# Fitting a minibinder to a YCII-related protein

The binder covers a mixed surface on a bacterial YCII-related domain-containing protein: nonpolar patches on helices, a glycine-rich stretch of strand, and acidic loops. It is an 85-residue minibinder that meets this surface mainly through its first helix.

Target sequence: MTQYAIYFHQQWVGDHPAEWFQTRVEPSTAVVRDMEAAGVLVFAGGLEEDLADAFSADATSGTVSISDGPYTETTEYLGGITIIDVPDLETAKMWAGRIAEGCGWPQEVRVIK

Starting binder sequence: SSMSPAARRRYEDNANFFAFVNFLGFRRNSRKFIRKGKVEDVRSSVEVVRNLVADFEAAGFGDDPKGVAARRFLAELQEFLRRNP

Co-folded model of the target and the binder:
Amino acid sequence: MTQYAIYFHQQWVGDHPAEWFQTRVEPSTAVVRDMEAAGVLVFAGGLEEDLADAFSADATSGTVSISDGPYTETTEYLGGITIIDVPDLETAKMWAGRIAEGCGWPQEVRVIK
Amino acid sequence: SSMSPAARRRYEDNANFFAFVNFLGFRRNSRKFIRKGKVEDVRSSVEVVRNLVADFEAAGFGDDPKGVAARRFLAELQEFLRRNP
């Protein structure tokens, strides 16, 4: 069993009419239920898109520093993450495809060591 | 009284929508409509979030943090529409 992080950046969601997002409710919910039923879902969650609530911590200078906002200014921000526990890479690819299809935006996948 | 099976299904669907980040994408997109002054698109967003709020309340979960977030966002959209008739 190996854990995978399946995630997207908020910018990958794209722009759509409001009604389009309502069409994603049932497909994305079905994927979550299928993952739960298969016993592979460790965690799924969205991150707050307003970075004004974010903060960073850094102790590389030898003292802990807490700063408002993200650590660096970037053009893309993590929007959400799904963590799954599966027997092999092929199973991870299958679930990542199901999540991408259900949500309607791309997903990136990395193994958790 | 206990929640009907249908009402529980609707609550679960809406809770999964929040947990699977579709709501956050929807909210981000709707806030772009506000920034760009797209009044008709904001009206469409109001309809979507009103349905979410109604579903949480009908299921007896109006005080759930996700239901609270939906109500707060509804108020944000409605305030914009009051200022931009």

Every structure and change in binding here is predicted, not measured. Each round mutates the best design so far, and "position" always refers to the binder.

## Along the first helix

Round 1 changes L to F at position 24, N to F at position 29 and K to T at position 36. L24 rests on target G46 and L47, N29 touches target D15 and F21 and hydrogen-bonds to the H16 backbone, and K36 has no steady partner. Is this variant a stronger binder?

No, it is predicted to be weaker. Its placement is uncertain, so contacts cannot explain why.

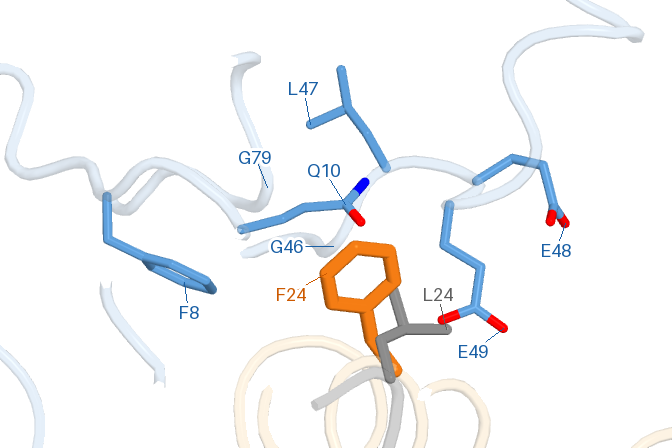
L to F at position 24 near target G46, L47 and E49, with the old side chain gray, the new one orange and target residues blue. In every panel, a dashed line is a polar contact in that particular model; some don't hold up in repeat predictions, and the text doesn't count them.

Round 2 changes D to M at position 13, R to K at position 31 and F to Y at position 33. D13 touches target T29 and forms a salt bridge with R33, R31 pairs with target E49, and F33 grazes target H16. How does this stack up against the start?

It falls behind in predicted binding, with no reliable placement to suggest a cause.

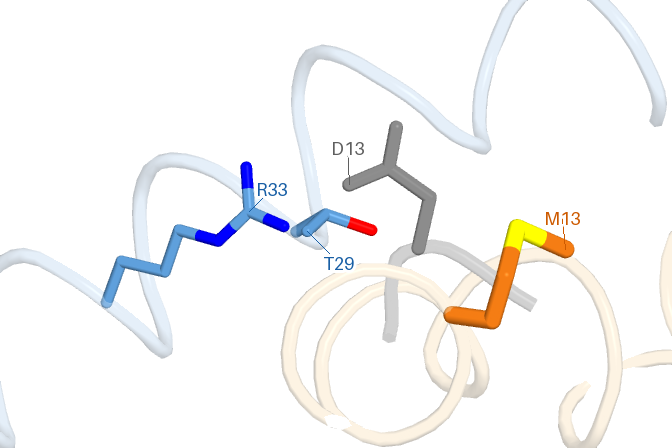
D to M at position 13, overlaid on the earlier design's pose, near target T29 and R33.

Round 3 changes D to E at position 13, V to L at position 21 and L to R at position 24. The old residues touch target T29 and R33, F8, and G46 and L47, respectively. How does this variant fare?

It is predicted to fare worse. Its placement is unclear, and no single mutation can be blamed.

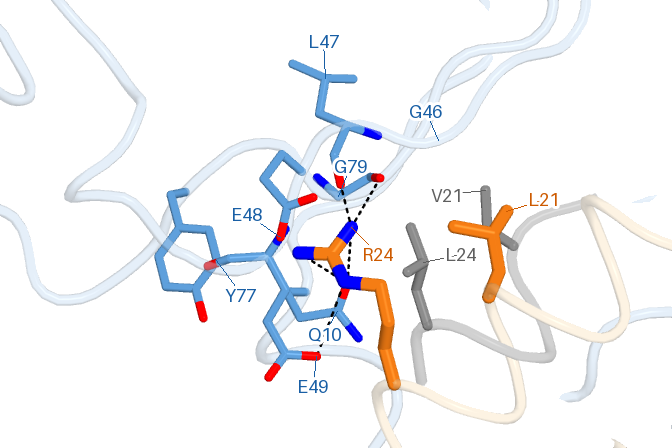
L to R at position 24 and V to L at position 21, near target G46, L47 and Y77.

Round 4 changes only L to Y at position 24, beside target G46 and L47. Could that cost some grip?

No, the modelled grip stays about as before. Tyrosine lies against target E49, while binder V21 reaches target W105 and binder N29 hydrogen-bonds to the target's G14 backbone. Gains and losses may cancel.

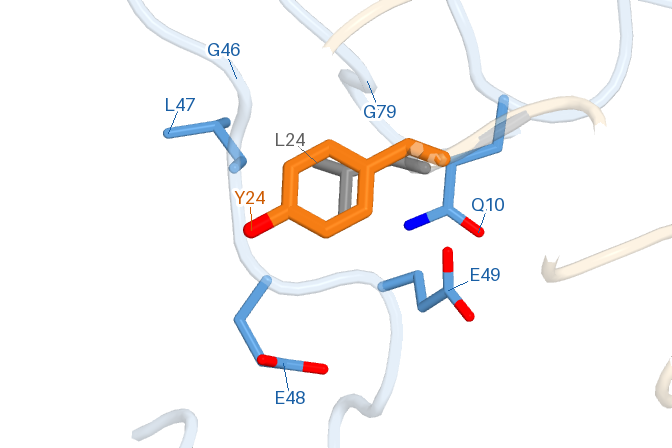
L to Y at position 24, near target G46, L47 and E49.

Round 5 changes R to F at position 9, where arginine sits near another positive charge, target R33. What is the impact on binding?

Negligible, the prediction suggests. Phenylalanine finds no steady partner, and the repulsion it removes may matter little.

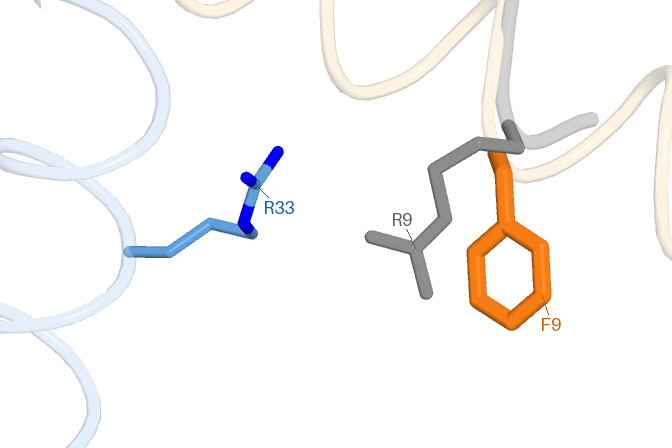
R to F at position 9, near target R33.

Round 6 changes only D to E at position 13, lengthening the acid that meets target T29 and R33. Is this a stronger binder?

No, it is expected to bind about as well. Glutamate keeps the T29 contact without the salt bridge, which therefore seems dispensable.

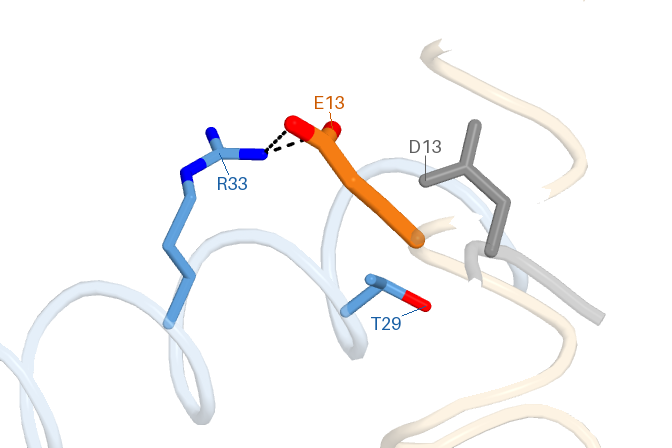
D to E at position 13, near target T29 and R33.

## The central patch and neighbouring loops

Round 7, still working from the start, changes A to I at position 15, F to G at position 17 and N to Q at position 29. A15 has no steady partner, F17 rests on target V25, and N29 meets target D15, F21 and the H16 backbone. How does this stack up?

Far ahead in predicted binding, and all three mutations carry forward. I15 has no steady contact, and G17 skims target A44, G45 and G46. Q29 keeps the old contacts and also lies against target H16, while binder V21 gains target W105. Removing a bulky ring may let the helix settle differently, but the three effects cannot be separated.

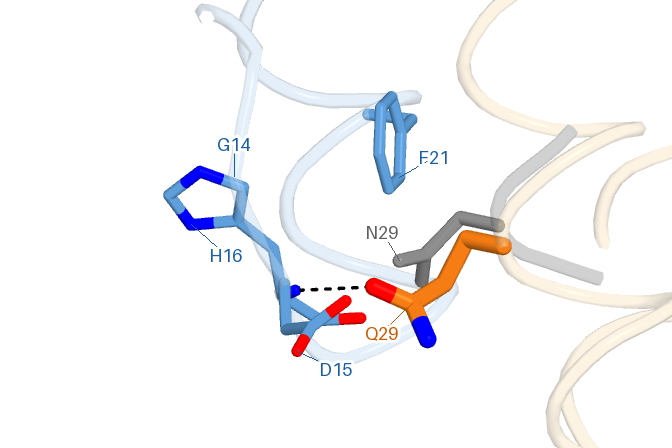
N to Q at position 29, near target D15, H16 and F21.

Round 8 changes N to E at position 22, which now rests on target R24 and V25. How does this fare against the best design so far?

Far worse, by prediction. Glutamate touches target V25 and hydrogen-bonds to S28, but binder V21 loses target W105. A charge is probably costly in this largely nonpolar patch.

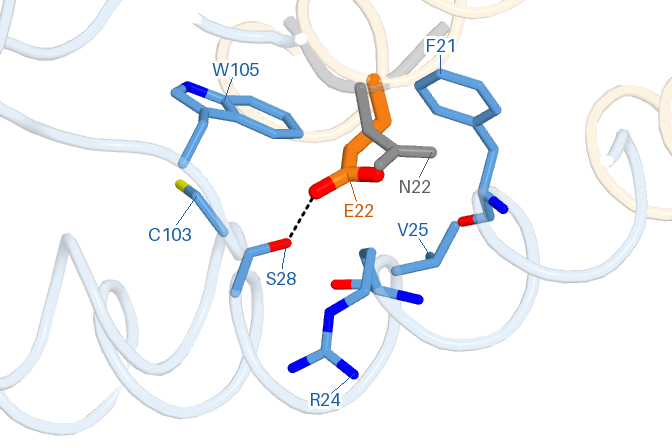
N to E at position 22, near target V25, S28 and W105.

Round 9 changes N to M at position 16, which now lacks a steady partner. Could the grip suffer?

No, the computed grip is about the same. Methionine finds no partner either, and binder F26 loses target A18 without evident cost.

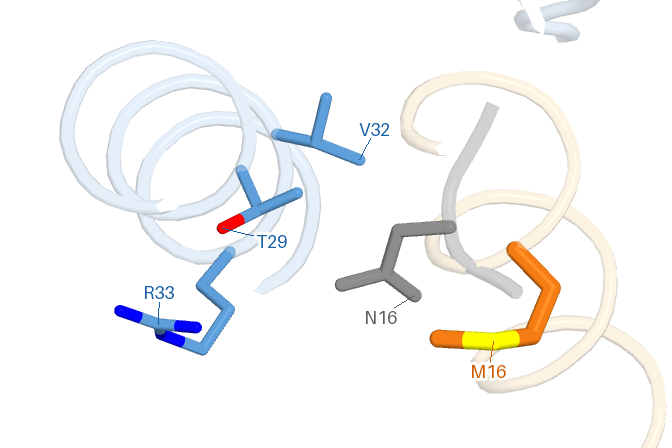
N to M at position 16, near target T29, V32 and R33.

Round 10 changes L to M at position 24, R to E at position 28 and Q to M at position 29. L24 touches target G46 and L47, R28 meets target Q10 and E49, and Q29 holds target D15, H16 and F21. What is the impact?

Strongly negative, the prediction suggests. M24 lies along target L47 to E49, E28 brings a like charge near E49, and M29 loses the hydrogen bond to target H16. Binder V21 also loses target W105. Repulsion and the missing bond are plausible causes, though neither is isolated.

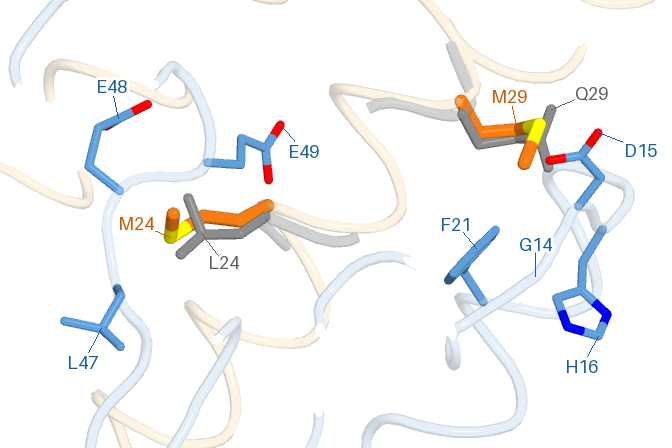
Q to M at position 29 and L to M at position 24, near target H16, F21 and E49.

Round 11 changes F to S at position 18, whose ring nestles among target V32, M35, I99 and C103. Does this make a stronger binder?

No, a weaker one is predicted. Serine keeps only V32 and is probably too small and polar for this patch.

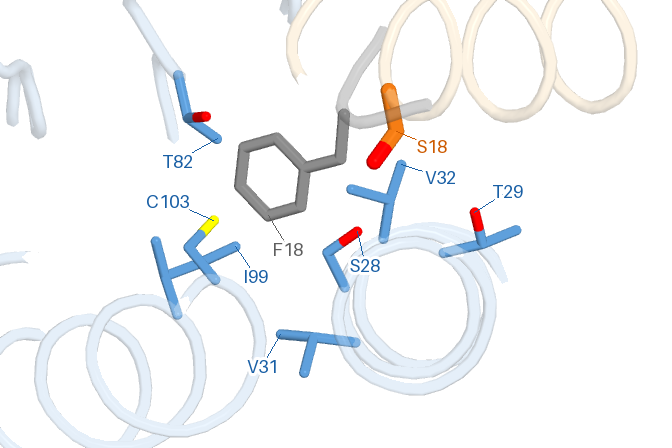
F to S at position 18, near target V32, I99 and C103.

Round 12 changes D to N at position 13, V to E at position 21 and Q to H at position 29. D13 now has no steady partner, V21 touches target F8, G46 and W105, and Q29 holds target D15, H16 and F21. Where does this variant stand?

Far behind in predicted binding, with no dependable placement. Burying glutamate among aromatic rings could be costly, but that remains a guess.

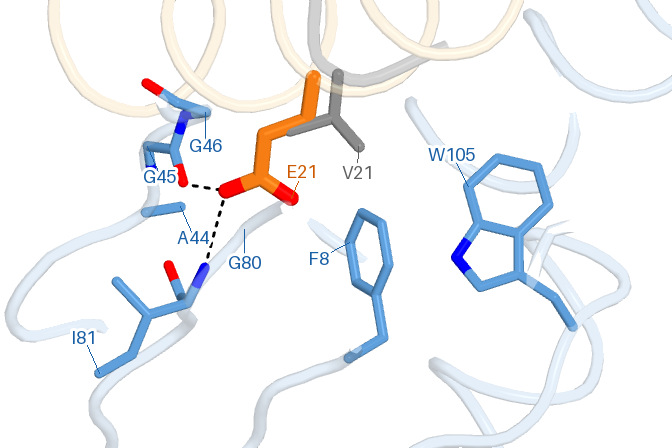
V to E at position 21, near target F8, G46 and W105.

## The target's helices and acidic rim

Round 13 changes F to L at position 26, against target A18 and F21. How does it fare?

Better, by prediction, and L26 is kept. Its partners are unchanged, so they do not explain the gain, though a smaller side chain may fit more easily.

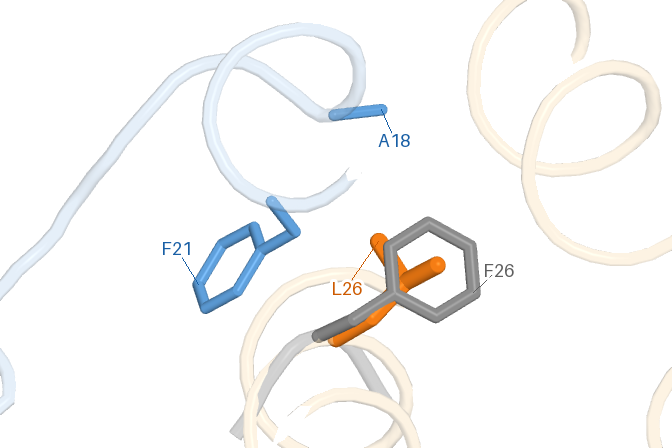
F to L at position 26, near target A18 and F21.

Round 14 changes N to I at position 22, where asparagine touches target R24 and V25 and can hydrogen-bond to S28. Could this cost some grip?

No, the modelled grip tightens, and I22 is kept. It lies against target F21, R24, V25 and W105. Hydrogen bonds also appear from binder N14 to target E36 and binder R28 to target Y77. Isoleucine outranks asparagine, which outranks glutamate, suggesting a preference for nonpolar contact.

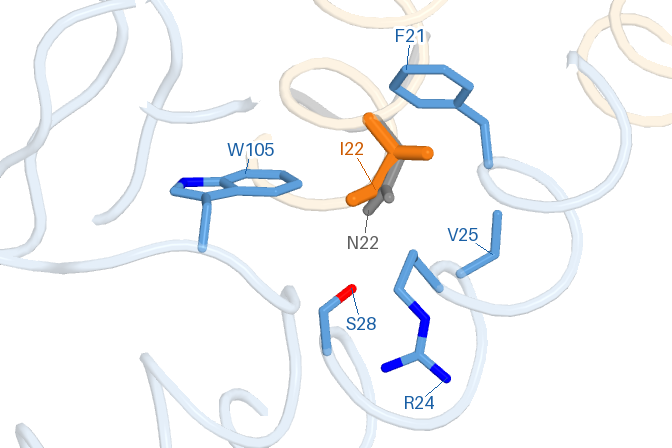
N to I at position 22, near target F21, V25 and W105.

Round 15 changes R to N at position 27, which forms salt bridges with target E48 and E49. What is the impact?

Negative, the prediction suggests. Asparagine only brushes E49, and binder R28 loses its bond to target Y77. This acidic loop appears to reward a long, positive side chain.

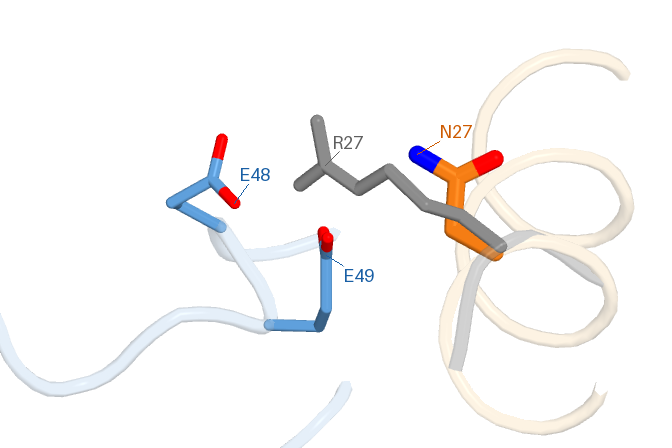
R to N at position 27, near target E48 and E49.

Round 16 changes S to M at position 44, a second-helix residue that hydrogen-bonds to target E19. Is this variant stronger?

No, it is expected to bind about as well, so S44 stays. Methionine rests on target A18 and E19, perhaps offsetting the lost bond.

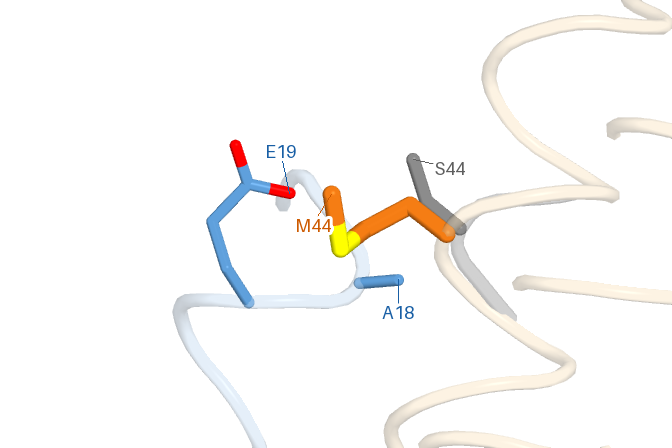
S to M at position 44, near target A18 and E19.

Round 17 changes N to M at position 14, I to F at position 22 and L to F at position 26. N14 touches target L41 and hydrogen-bonds to E36 and the A44 backbone. I22 meets target F21, R24, V25 and W105, and L26 meets target A18 and F21. How does this stack up?

Far behind in predicted binding. M14 loses both bonds, F22 trades target F21 and V25 for S28 and C103, and F26 keeps the same partners. Binder F18 gains target A44, but binder V21, R28 and N51 lose target W105, Y77 and Q22, respectively. Undoing round 13 probably contributes, while the other mutations' shares are unknown.

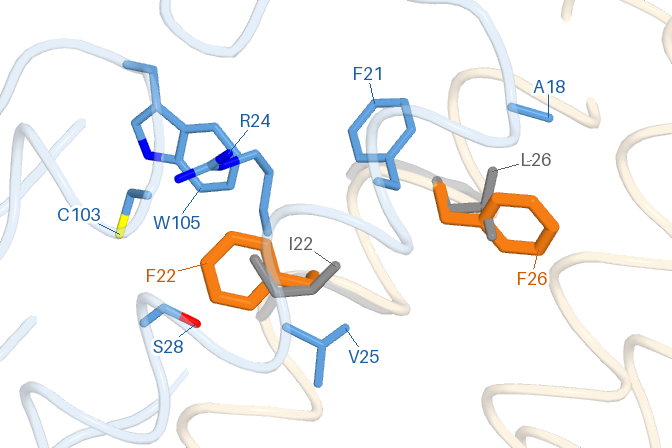
I to F at position 22 and L to F at position 26, near target A18, F21 and W105.

Round 18 changes F to M at position 18, now against target S28, V32 and I99. How does it fare?

Better, by prediction, and M18 is kept. It touches target S28, T29 and V32, while binder M3 reaches target E36 and binder N14 loses its bond there. Unlike serine, methionine retains nonpolar bulk, and it may adapt better than a rigid ring.

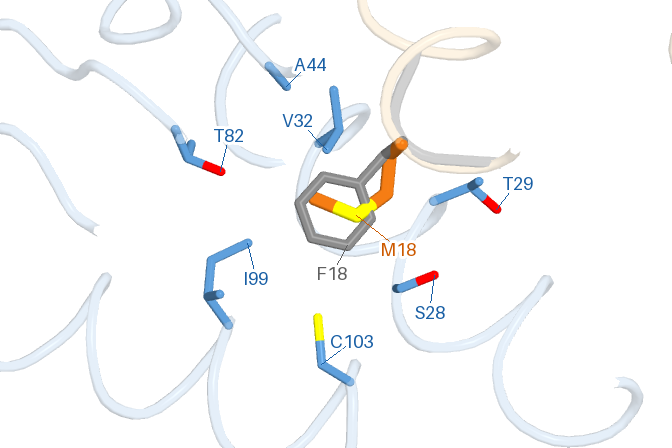
F to M at position 18, near target S28, T29 and V32.

Round 19 changes A to L at position 19, which just brushes target T29. Could the grip loosen?

No, the computed grip stays about level, so A19 remains. Leucine reaches target V25 as binder I22 loses it, and binder M18 gains target C103, possibly an even trade.

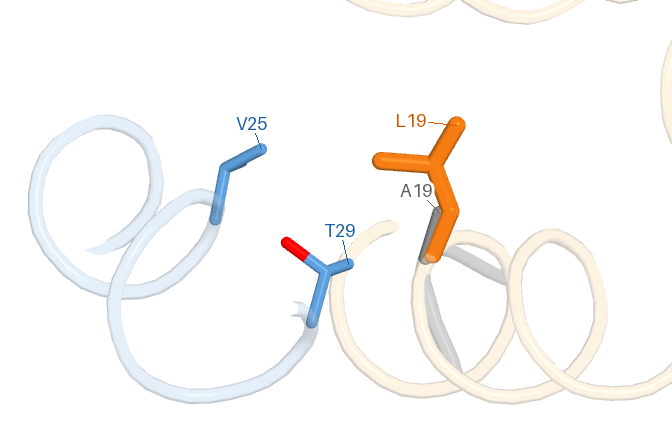
A to L at position 19, near target V25 and T29.

## The whole interface

The best design overall comes from round 18 and carries I15, G17, M18, I22, L26 and Q29. It is predicted to bind far better than the start, with a confidently modelled interface.

Final binder sequence: SSMSPAARRRYEDNINGMAFVIFLGLRRQSRKFIRKGKVEDVRSSVEVVRNLVADFEAAGFGDDPKGVAARRFLAELQEFLRRNP

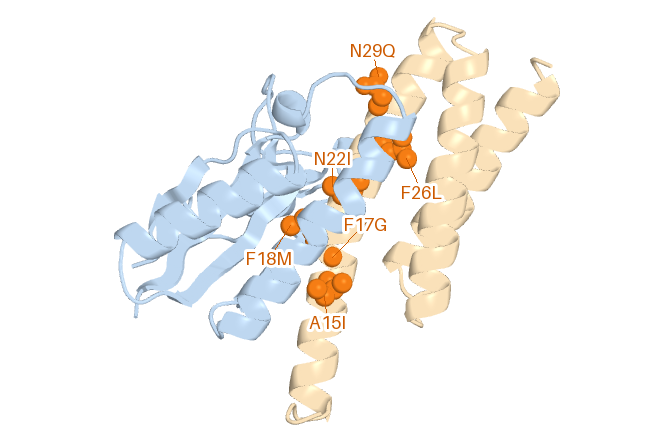
The final complex, with the target pale blue, the binder pale orange and side chains that differ from the start as orange spheres.

The predictions favor a core of medium-sized nonpolar binder side chains: M18 against target V32, V21 against target F8 and W105, I22 against target V25 and W105, and L26 against target A18 and F21. Around it, they favor positive R27 facing target E48 and E49. The best design also uses the amides N14 and Q29 to hydrogen-bond to the target backbone, although their separate value, like that of I15 and G17, is untested.

The predictions disfavor glutamate at position 22, serine at position 18, phenylalanine at position 26 and losing the salt bridges at position 27. Acids at positions 21 and 28 and a ring at position 22 also look best avoided, though that evidence comes only from combined mutations.